Antibody Fv designs against a DUF4406 domain-containing protein

Target, a DUF4406 domain-containing protein: MNRIYIAGPMSGVPGLNYPEFNSVAKGLRELGYHVENPAENTPPTCGSWEGYMRLAVAQLVTCDEIHMLRGWRQSRGALVEHRLAVDLGLLVSGAPA

Starting Fv, numbered sequentially along each chain: VH: QVQLVQSGAEVKKPGASVKVSCKAFGYTFTDSVIHWVRQAPGQGLEWVGWINPYNGYTRYAQKFQGRVTMTRDTSISTAYMELSRLRSDDTAVYYCARQRLYTDSKFDSWGQGTMVTVSS VL: DIQMTQSPSSVSASVGDRVTIACQASQYYDGYANWYQQRPGKAPQLLIYADSNLQSGVPSRFSGSGSGTDFTLTINSLQPEDFATYYCQQMFAHRATFGGGTKLEIK

In silico complex, binder last:
């Protein structure tokens, strides 16, 4: 079963964009993916951007694919995740470059 | 210049198998996904599946599960689609199409098509 | 699976006319629509990607738009070379779903 990570903007979006993350996660699970959805994560104790990014990286490196939500280019975290995914050879889907 | 060149037309009897090839030129073969799409005479486009040449992973449309196998040979930059237990309604032009892994969700290059005719 | 319903299935028009083709996805997954042109006997060619972006070399008389599950292709001021079949496509997790096609014929 292929593992897929969902990346996209959260801060600055109504509801932290969780509806979009969760909608895509549902669609991917219906296709048979094992989904790593950061909207489902327990917040890190430190609450910092670095803490969230460490959780994100830990999930991402276990994946075979990454799905980029609309607006990902405006997200500091999603840009890092995208770059790492490309460097690790993950298959990228979602928003065009 | 990106180019996908497919094998020639095939005539098959019902129950046989066919294997269509798609040779890639002008890019790094393992940096793009290869999709297969078919079109029966006078009909629309039907997605068959894809292969990631980097790791050999595949996904097939549910309709083709159990009858289609997609493979590749990275040493000659070639993808293959094999369809087994052929029926007359498998008569179609079969296309390969490229989707770049890291930048696009589009088929930006298509092979010329391979006519597969299944007749008694 | 996502279904793509494309309408109309055919349209007759004259050179210089404006034509709009519609496509509707059965479910919303934050997806994008692409549009392809296919001339008789030829492989499809990409026109529009990610709802509204023109592929390199495509004339500006072609435009696309999309919102939610509804997508459109518009051809302004039809030219003789535009008489072809048009397909919408949605991509989700590298799975492609095509609309049934719209055949554009000369009136």
């Amino acid at each position: 079963m292929n593992r897929i990570y969902i990346a996209g903007p959260m801060s600055g979006v109504p509801g932290l964009n969780y509806p979009e993350f969760n909608s895509v996660a549902k669609g991917l699970r219906e296709l048979g993916y094992h989904v790593e959805n950061p909207a489902e994560n327990t917040p890190p104790t430190c609450g910092s951007w670095e803490g969230y990014m460490r959780l994100a990286v830990a999930q991402l490196v276990t994946c075979d694919e990454i799905h980029m939500l609309r607006g990902w280019r405006q997200s500091r975290g999603a840009l890092v995740e995208h770059r790492l995914a490309v460097d690790l050879g993950l298959l990228v889907s979602g928003a065009p470059a | 210049q990106v180019q996908l060149v497919q094998s020639g037309a095939e005539v098959k009897k019902p129950g046989a198998s066919v294997k269509v090839s798609c040779k890639a030129f002008g890019y790094t073969f393992t940096d793009s996904v290869i999709h297969w799409v078919r079109q029966a005479p006078g009909q629309g486009l039907e997605w068959v599946g894809w292969i990631n040449p980097y790791n050999g992973y595949t996904r097939y449309a549910q309709k083709f599960q159990g009858r289609v196998t997609m493979t590749r040979d990275t040493s000659i930059s070639t993808a293959y689609m094999e369809l087994s237990r052929l029926r007359s309604d498998d008569t179609a032009v079969y296309y390969c199409a490229r989707q770049r892994l890291y930048t696009d969700s589009k088929f930006d290059s298509w092979g010329q098509g391979t006519m597969v005719t299944v007749s008694s | 699976d996502i279904q793509m319903t494309q309408s109309p299935s055919s349209v007759s028009a004259s050179v210089g006319d404006r034509v709009t083709i519609a496509c509707q996805a059965s479910q919303y997954y934050d997806g994008y629509a692409n549009w392809y042109q296919q001339r008789p006997g030829k492989a499809p060619q990409l026109l529009i990607y990610a709802d509204s972006n023109l592929q390199s070399g495509v004339p500006s008389r072609f435009s696309g738009s999309g919102s939610g599950t509804d997508f459109t292709l518009t051809i302004n001021s039809l030219q003789p070379e535009d008489f072809a079949t048009y397909y919408c496509q949605q991509m989700f997790a590298h799975r492609a779903t095509f609309g049934g096609g719209t055949k554009l014929e000369i009136k």

All structures and binding effects described here are predicted by computation, and none has been measured.

Design 1. My colleague thinks that heavy Ser105Glu, in CDR-H3, binds the target more poorly than the starting sequence. Is that true? Result: No, it is predicted to bind more strongly. Serine only grazes target Ser93 and Gly94, whereas glutamate rests against Ser93 and hydrogen-bonds to the Gly94 backbone. The longer side chain probably spans a gap that serine cannot. This design becomes the parent sequence, the best so far and the base for further edits.

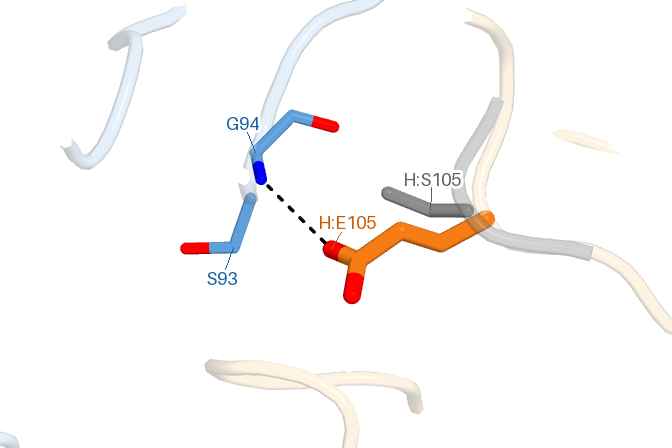
Heavy Ser105Glu, with the old side chain in gray, the new one in orange, and target Ser93 and Gly94 in blue. These views use one predicted model apiece and draw its polar contacts as dashes; the description keeps to bonds found in a majority of the models.

Design 2. Is binding preserved with heavy Thr103Glu, in CDR-H3? Result: Yes, predicted binding is essentially preserved. Neither side chain holds a steady contact with the target, which may be why the added charge matters little. Elsewhere, heavy Arg59 gains a hydrogen bond to target Asn2, while light Tyr32 loses its packing against target Arg70. The edit is not kept.

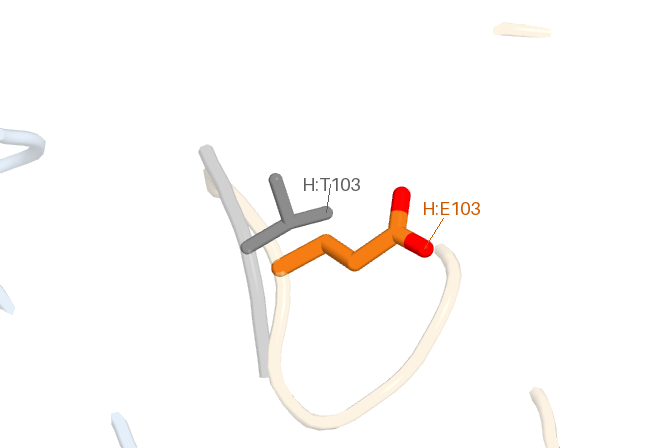
Heavy Thr103Glu, with no target residue near enough to draw.

Design 3. Would light Phe92Met, in CDR-L3, likely compromise the antibody's hold on the target? Result: Yes, the modelled hold is far weaker. Phenylalanine lies against target Val24, Gly27, Leu28 and Leu31 on a helix and His67 on a strand. Methionine retains only Leu28, and the backbone of light Tyr28 loses its hydrogen bond to target Ser23. A flexible chain, though hydrophobic, apparently cannot cover this largely nonpolar patch as a broad ring does. Phenylalanine stays.

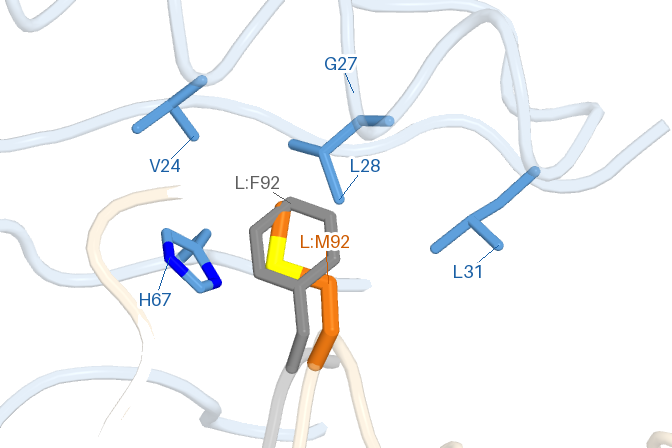
Light Phe92Met with target Val24, Gly27, Leu28, Leu31 and His67.

Design 4. I need a binder at least as good as the parent sequence. Does heavy Gln99Asn, in CDR-H3, clear that bar? Result: Yes, it is predicted to roughly match it. The edit shortens an amide side chain that has no lasting target contact at either length. Light Tyr32 trades packing against target Arg70 for a hydrogen bond to the target Gly94 backbone, and light His94 gains packing against target Val92. The parent sequence is unchanged.

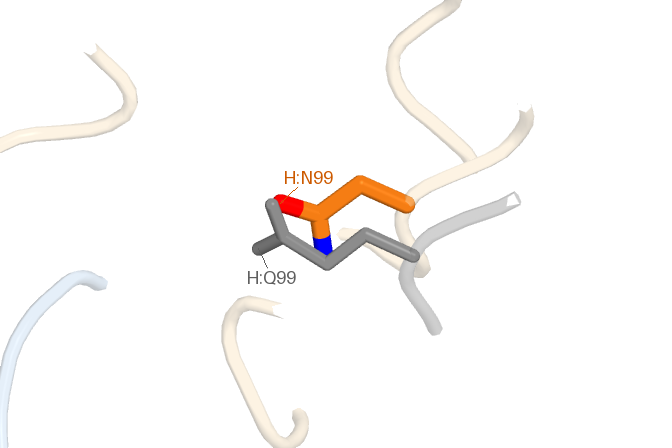
Heavy Gln99Asn, with no target residue in drawing range.

Design 5. How does light Tyr28Thr, in CDR-L1, affect the thermodynamic favorability of binding? Result: As computed, it is about the same. Tyrosine packs against and hydrogen-bonds to target Glu20, and its backbone bonds to target Ser23. Threonine keeps no steady contact, and heavy Tyr102 also loses target Val92. These losses do not explain the level outcome, although they suggest that the tyrosine is dispensable. The edit is set aside.

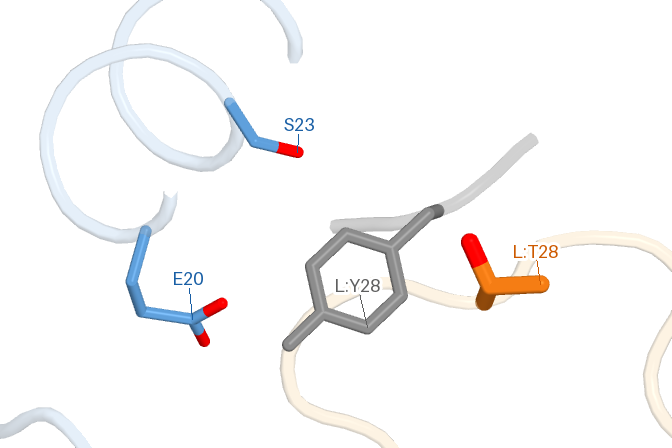
Light Tyr28Thr with target Glu20 and Ser23.

Design 6. I only have budget for designs that improve binding. Does heavy Tyr102Met, in CDR-H3, qualify? Result: It doesn't; predicted binding goes down. Tyrosine leans on both target Val86, in a helix, and Val92, in a strand, while methionine reaches only Val86. The ring seems better shaped to bridge these nonpolar side chains, though the Val92 contact also disappears in design 5 without evident cost. Tyrosine stays.

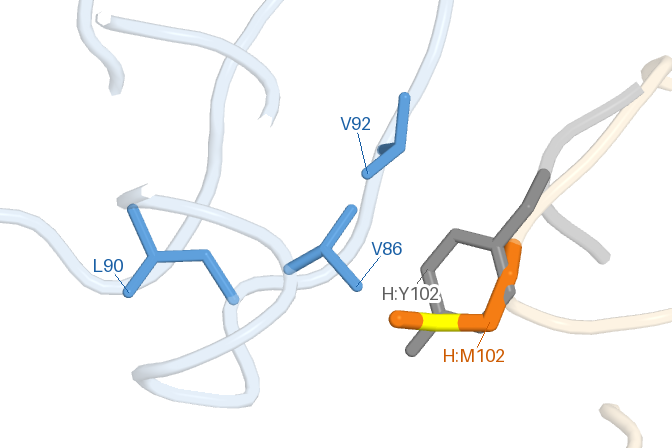
Heavy Tyr102Met with target Val86, Leu90 and Val92.

Design 7. Does light Asp30Tyr, in CDR-L1, bind more poorly than the parent sequence, as my colleague suspects? Result: No, predicted binding is comparable. Aspartate packs against target Arg70, forms a salt bridge with it and hydrogen-bonds to its backbone, but sits near the like charge of target Glu20. Tyrosine instead lies against target Glu20, Ser23 and Val24. The salt bridge from heavy Arg59 to target Glu65 and the bond from light Tyr28 to target Ser23 also go. New packing and relief from repulsion may offset the losses. The edit is not carried forward.

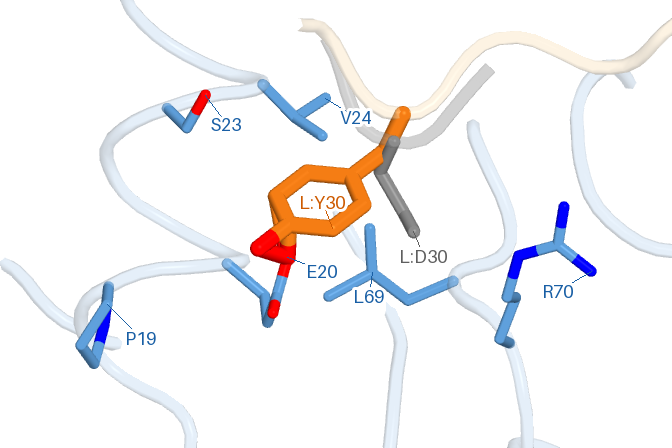
Light Asp30Tyr with target residues including Glu20, Ser23, Val24 and Arg70.

Design 8. Is binding preserved with light Asp30Gly, at the same position? Result: Preserved and improved, according to the prediction. Glycine gives up the salt bridge but hydrogen-bonds to target Arg70 through its own backbone. Light Tyr29 gains packing against target Lys26 and Glu30, while light Tyr28 loses its bond to target Ser23 and light Ala93 eases off target Tyr33. Tyrosine also removes the charge near target Glu20, so glycine's advantage may lie in doing so while still engaging Arg70. This design becomes the parent sequence.

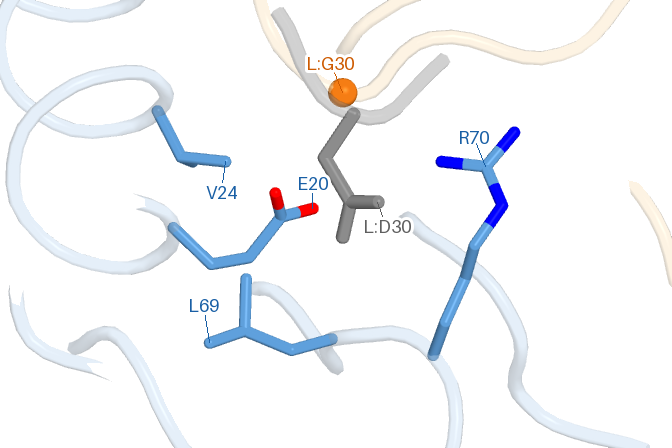
Light Asp30Gly with target Glu20, Val24, Leu69 and Arg70.

Design 9. Would light Phe92Asp, in CDR-L3, likely compromise the hold on the target? Result: Yes, the expected loss is large. The ring that covers the target helix and His67 gives way to a short, charged side chain. The complex cannot be modelled with confidence, so the new contacts are unknown. Burying a carboxylate among leucines and valine is plausibly costly. The edit is dropped.

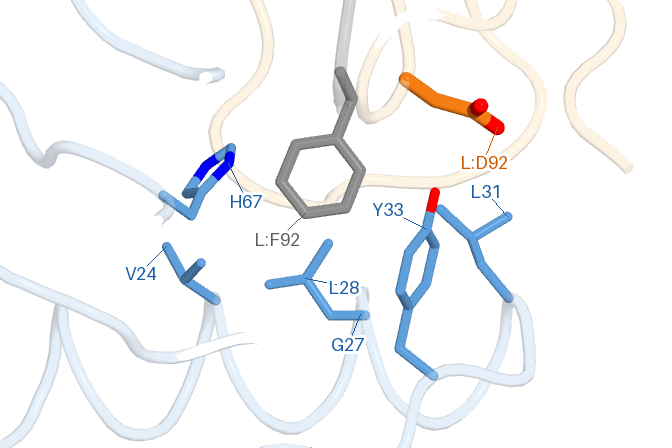
Light Phe92Asp with target Val24, Gly27, Leu28, Leu31, Tyr33 and His67.

Design 10. Does heavy Val33Leu, in CDR-H1, clear the bar set by the parent sequence? Result: Yes, and it is predicted to surpass it. Valine touches target Leu91 in the starting design, but has no steady target contact in the parent sequence, and neither does leucine. The contacts therefore leave the gain unexplained; better packing within the antibody is only a possibility. This design becomes the parent sequence.

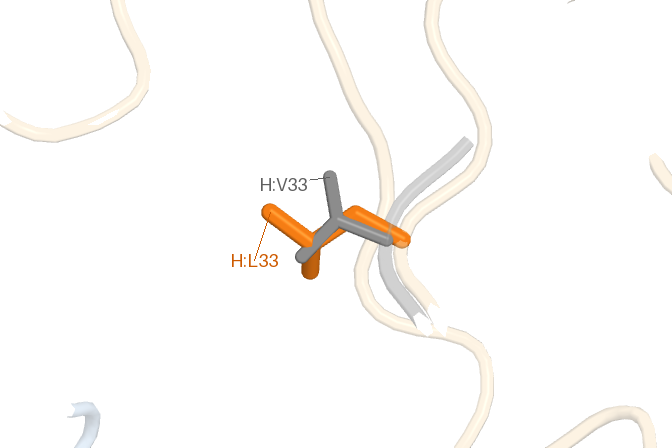
Heavy Val33Leu, with no target residue close enough to show.

Design 11. How does light Ala93Gly, in CDR-L3, affect the favorability of binding? Result: Computed favorability goes down. Alanine brushes target Leu28, Leu31, Tyr33, His67 and Ser93, and glycine brushes all but His67. Heavy Tyr102 shifts from target Val92 to Gly89, and light Gln27 loses its hydrogen bond to target Lys26. New contacts, from heavy Asp104 to the target Ala97 backbone and from light Ala50 to target Pro96, do not appear to compensate. The methyl group may fill a small space or steady the loop. Alanine stays.

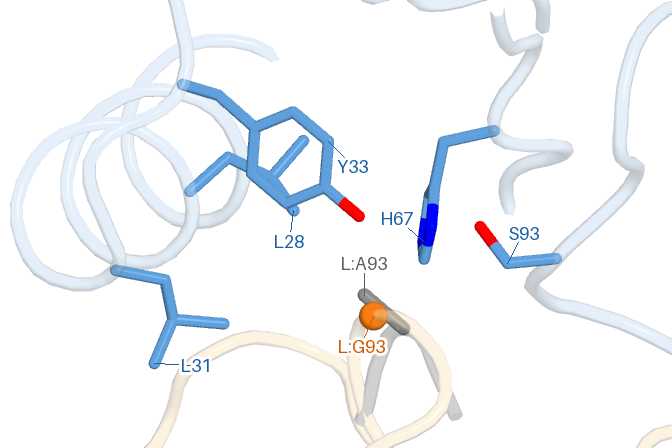
Light Ala93Gly with target Leu28, Leu31, Tyr33, His67 and Ser93.

Design 12. If my budget covers only improvements, does light Ala93Ile qualify? Result: It doesn't; predicted binding falls. Isoleucine presses against the same target residues that alanine only brushes, and light Ala50 gains target Pro96. However, light Phe92 loses target Gly27, heavy Leu101 loses target Leu91, and light Gln27 loses its bond to target Lys26. The extra bulk may push other parts of the antibody away. Together with glycine, this suggests a space sized for alanine, which is retained.

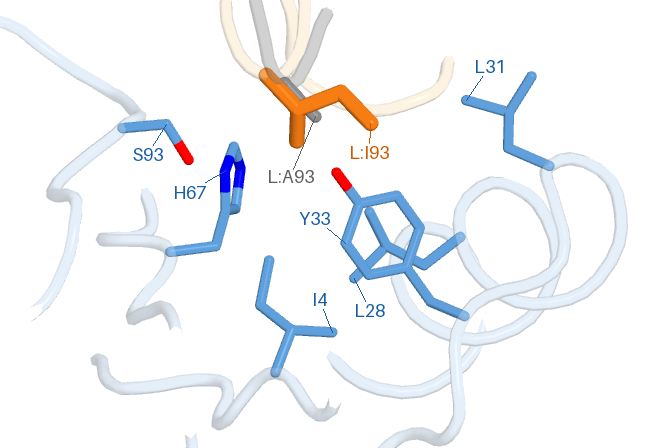
Light Ala93Ile with target Ile4, Leu28, Leu31, Tyr33, His67 and Ser93.

Design 13. My colleague expects heavy Lys106Arg, in CDR-H3, to bind more poorly than the parent sequence. Do you agree? Result: No, modelled binding is comparable. The edit conserves the positive charge, and neither residue engages the target steadily, so there is probably little to gain or lose. The parent sequence stands.

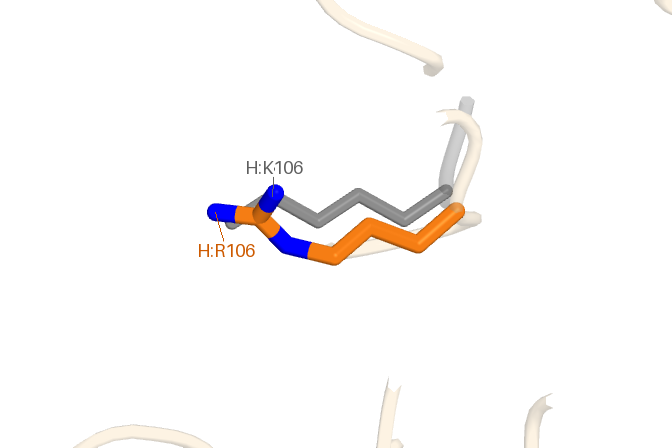
Heavy Lys106Arg, with no target residue near enough to draw.

Design 14. Is binding preserved with light Arg95Lys, in CDR-L3? Result: Yes, it is predicted to be essentially preserved. Both side chains rest against target Leu31. That contact likely uses the hydrocarbon stretch they share, making the form of the charged tip unimportant. Arginine stays.

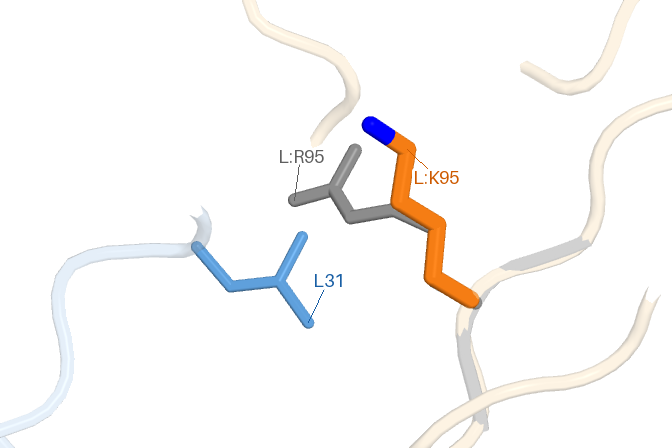
Light Arg95Lys with target Leu31.

Design 15. Would heavy Tyr57Asn, in CDR-H2, likely compromise the hold on the target? Result: Unlikely; the predicted hold stays about the same. Tyrosine touches target Asn2 in the starting design, but by now neither it nor asparagine makes a steady contact, so the ring appears to add little. Light Gln27 loses its bond to target Lys26 without evident cost. The edit is not kept.

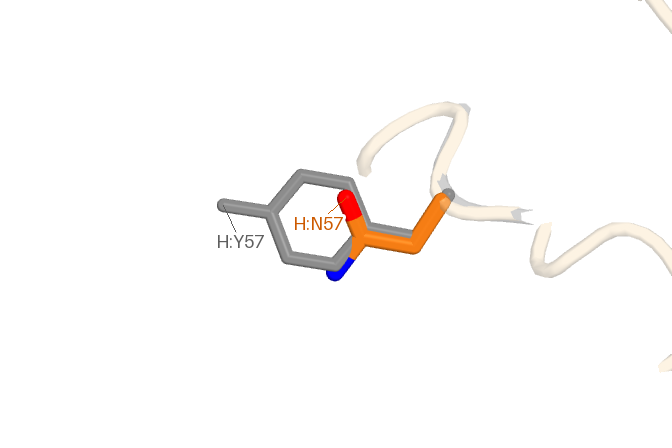
Heavy Tyr57Asn, with no target residue in drawing range.

Design 16. I need to at least match the parent sequence. Does light Phe92Asn, in CDR-L3, manage that? Result: No, it is predicted to fall far short. Asparagine keeps target Leu31 but loses Val24, Gly27, Leu28 and His67. Light Gln27, Gly30 and Arg95 also lose contacts with target Lys26, Arg70 and Leu31, respectively, although light Ala50 and Ala93 gain target Pro96 and Tyr33. Even without a charge, a small polar side chain seems a poor substitute for the ring. Phenylalanine stays.

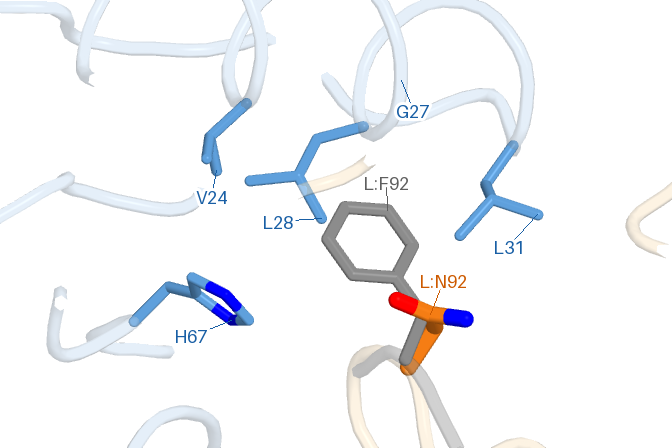
Light Phe92Asn with target Val24, Gly27, Leu28, Leu31 and His67.

Design 17. Does heavy Asp104Met, in CDR-H3, qualify for a budget reserved for improvements? Result: It doesn't; predicted binding is flat. Aspartate and methionine both sit against Pro96 in a target loop, which suggests that this contact depends little on charge. The parent sequence is unchanged.

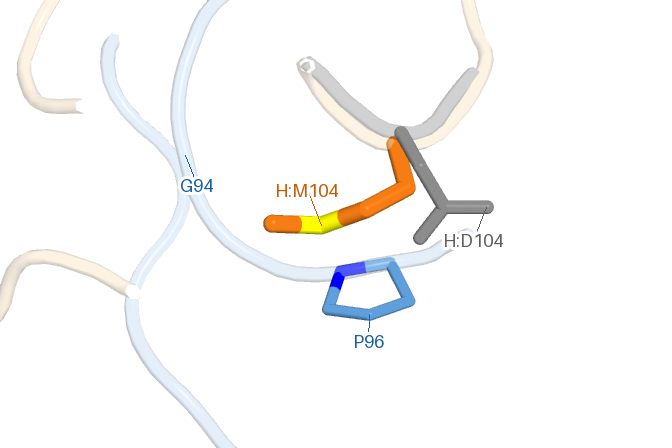
Heavy Asp104Met with target Gly94 and Pro96.

The best overall is design 10, which carries heavy Ser105Glu, light Asp30Gly and heavy Val33Leu. It is predicted to bind far better than the starting sequence, and its interface is modelled with confidence.

Final sequence: VH: QVQLVQSGAEVKKPGASVKVSCKAFGYTFTDSLIHWVRQAPGQGLEWVGWINPYNGYTRYAQKFQGRVTMTRDTSISTAYMELSRLRSDDTAVYYCARQRLYTDEKFDSWGQGTMVTVSS VL: DIQMTQSPSSVSASVGDRVTIACQASQYYGGYANWYQQRPGKAPQLLIYADSNLQSGVPSRFSGSGSGTDFTLTINSLQPEDFATYYCQQMFAHRATFGGGTKLEIK

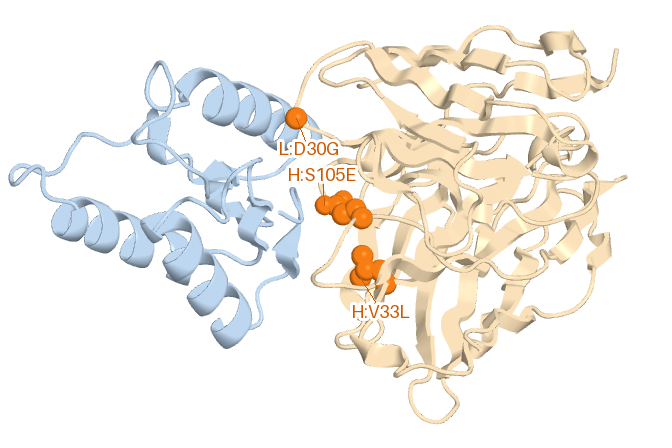
The whole final complex, with the target in pale blue, the antibody in pale orange and the side chains that differ from the start as orange spheres.

Against this target, the predictions most clearly favor phenylalanine at light 92, spread across the target helix from Val24 to Leu31 and onto His67. They also favor alanine at light 93, tyrosine at heavy 102 against target Val86 and Val92, and glutamate at heavy 105 to reach the target Gly94 backbone. Glycine is preferred at light 30, where it engages target Arg70 without placing a negative charge near target Glu20. Leucine is preferred at heavy 33, for reasons the contacts do not reveal.

The modelled interface also includes heavy Trp50, heavy Leu101 and light His94 against target Leu91, and salt bridges from heavy Arg59 to target Glu65 and from light Asp51 to target Arg70, though no edit tests these. The single substitutions tried at heavy 57, 99, 103, 104 and 106 and at light 28 and 95 make little predicted difference. The predictions argue against flexible or small polar replacements for the ring at light 92, methionine at heavy 102, and either removing or enlarging the side chain at light 93.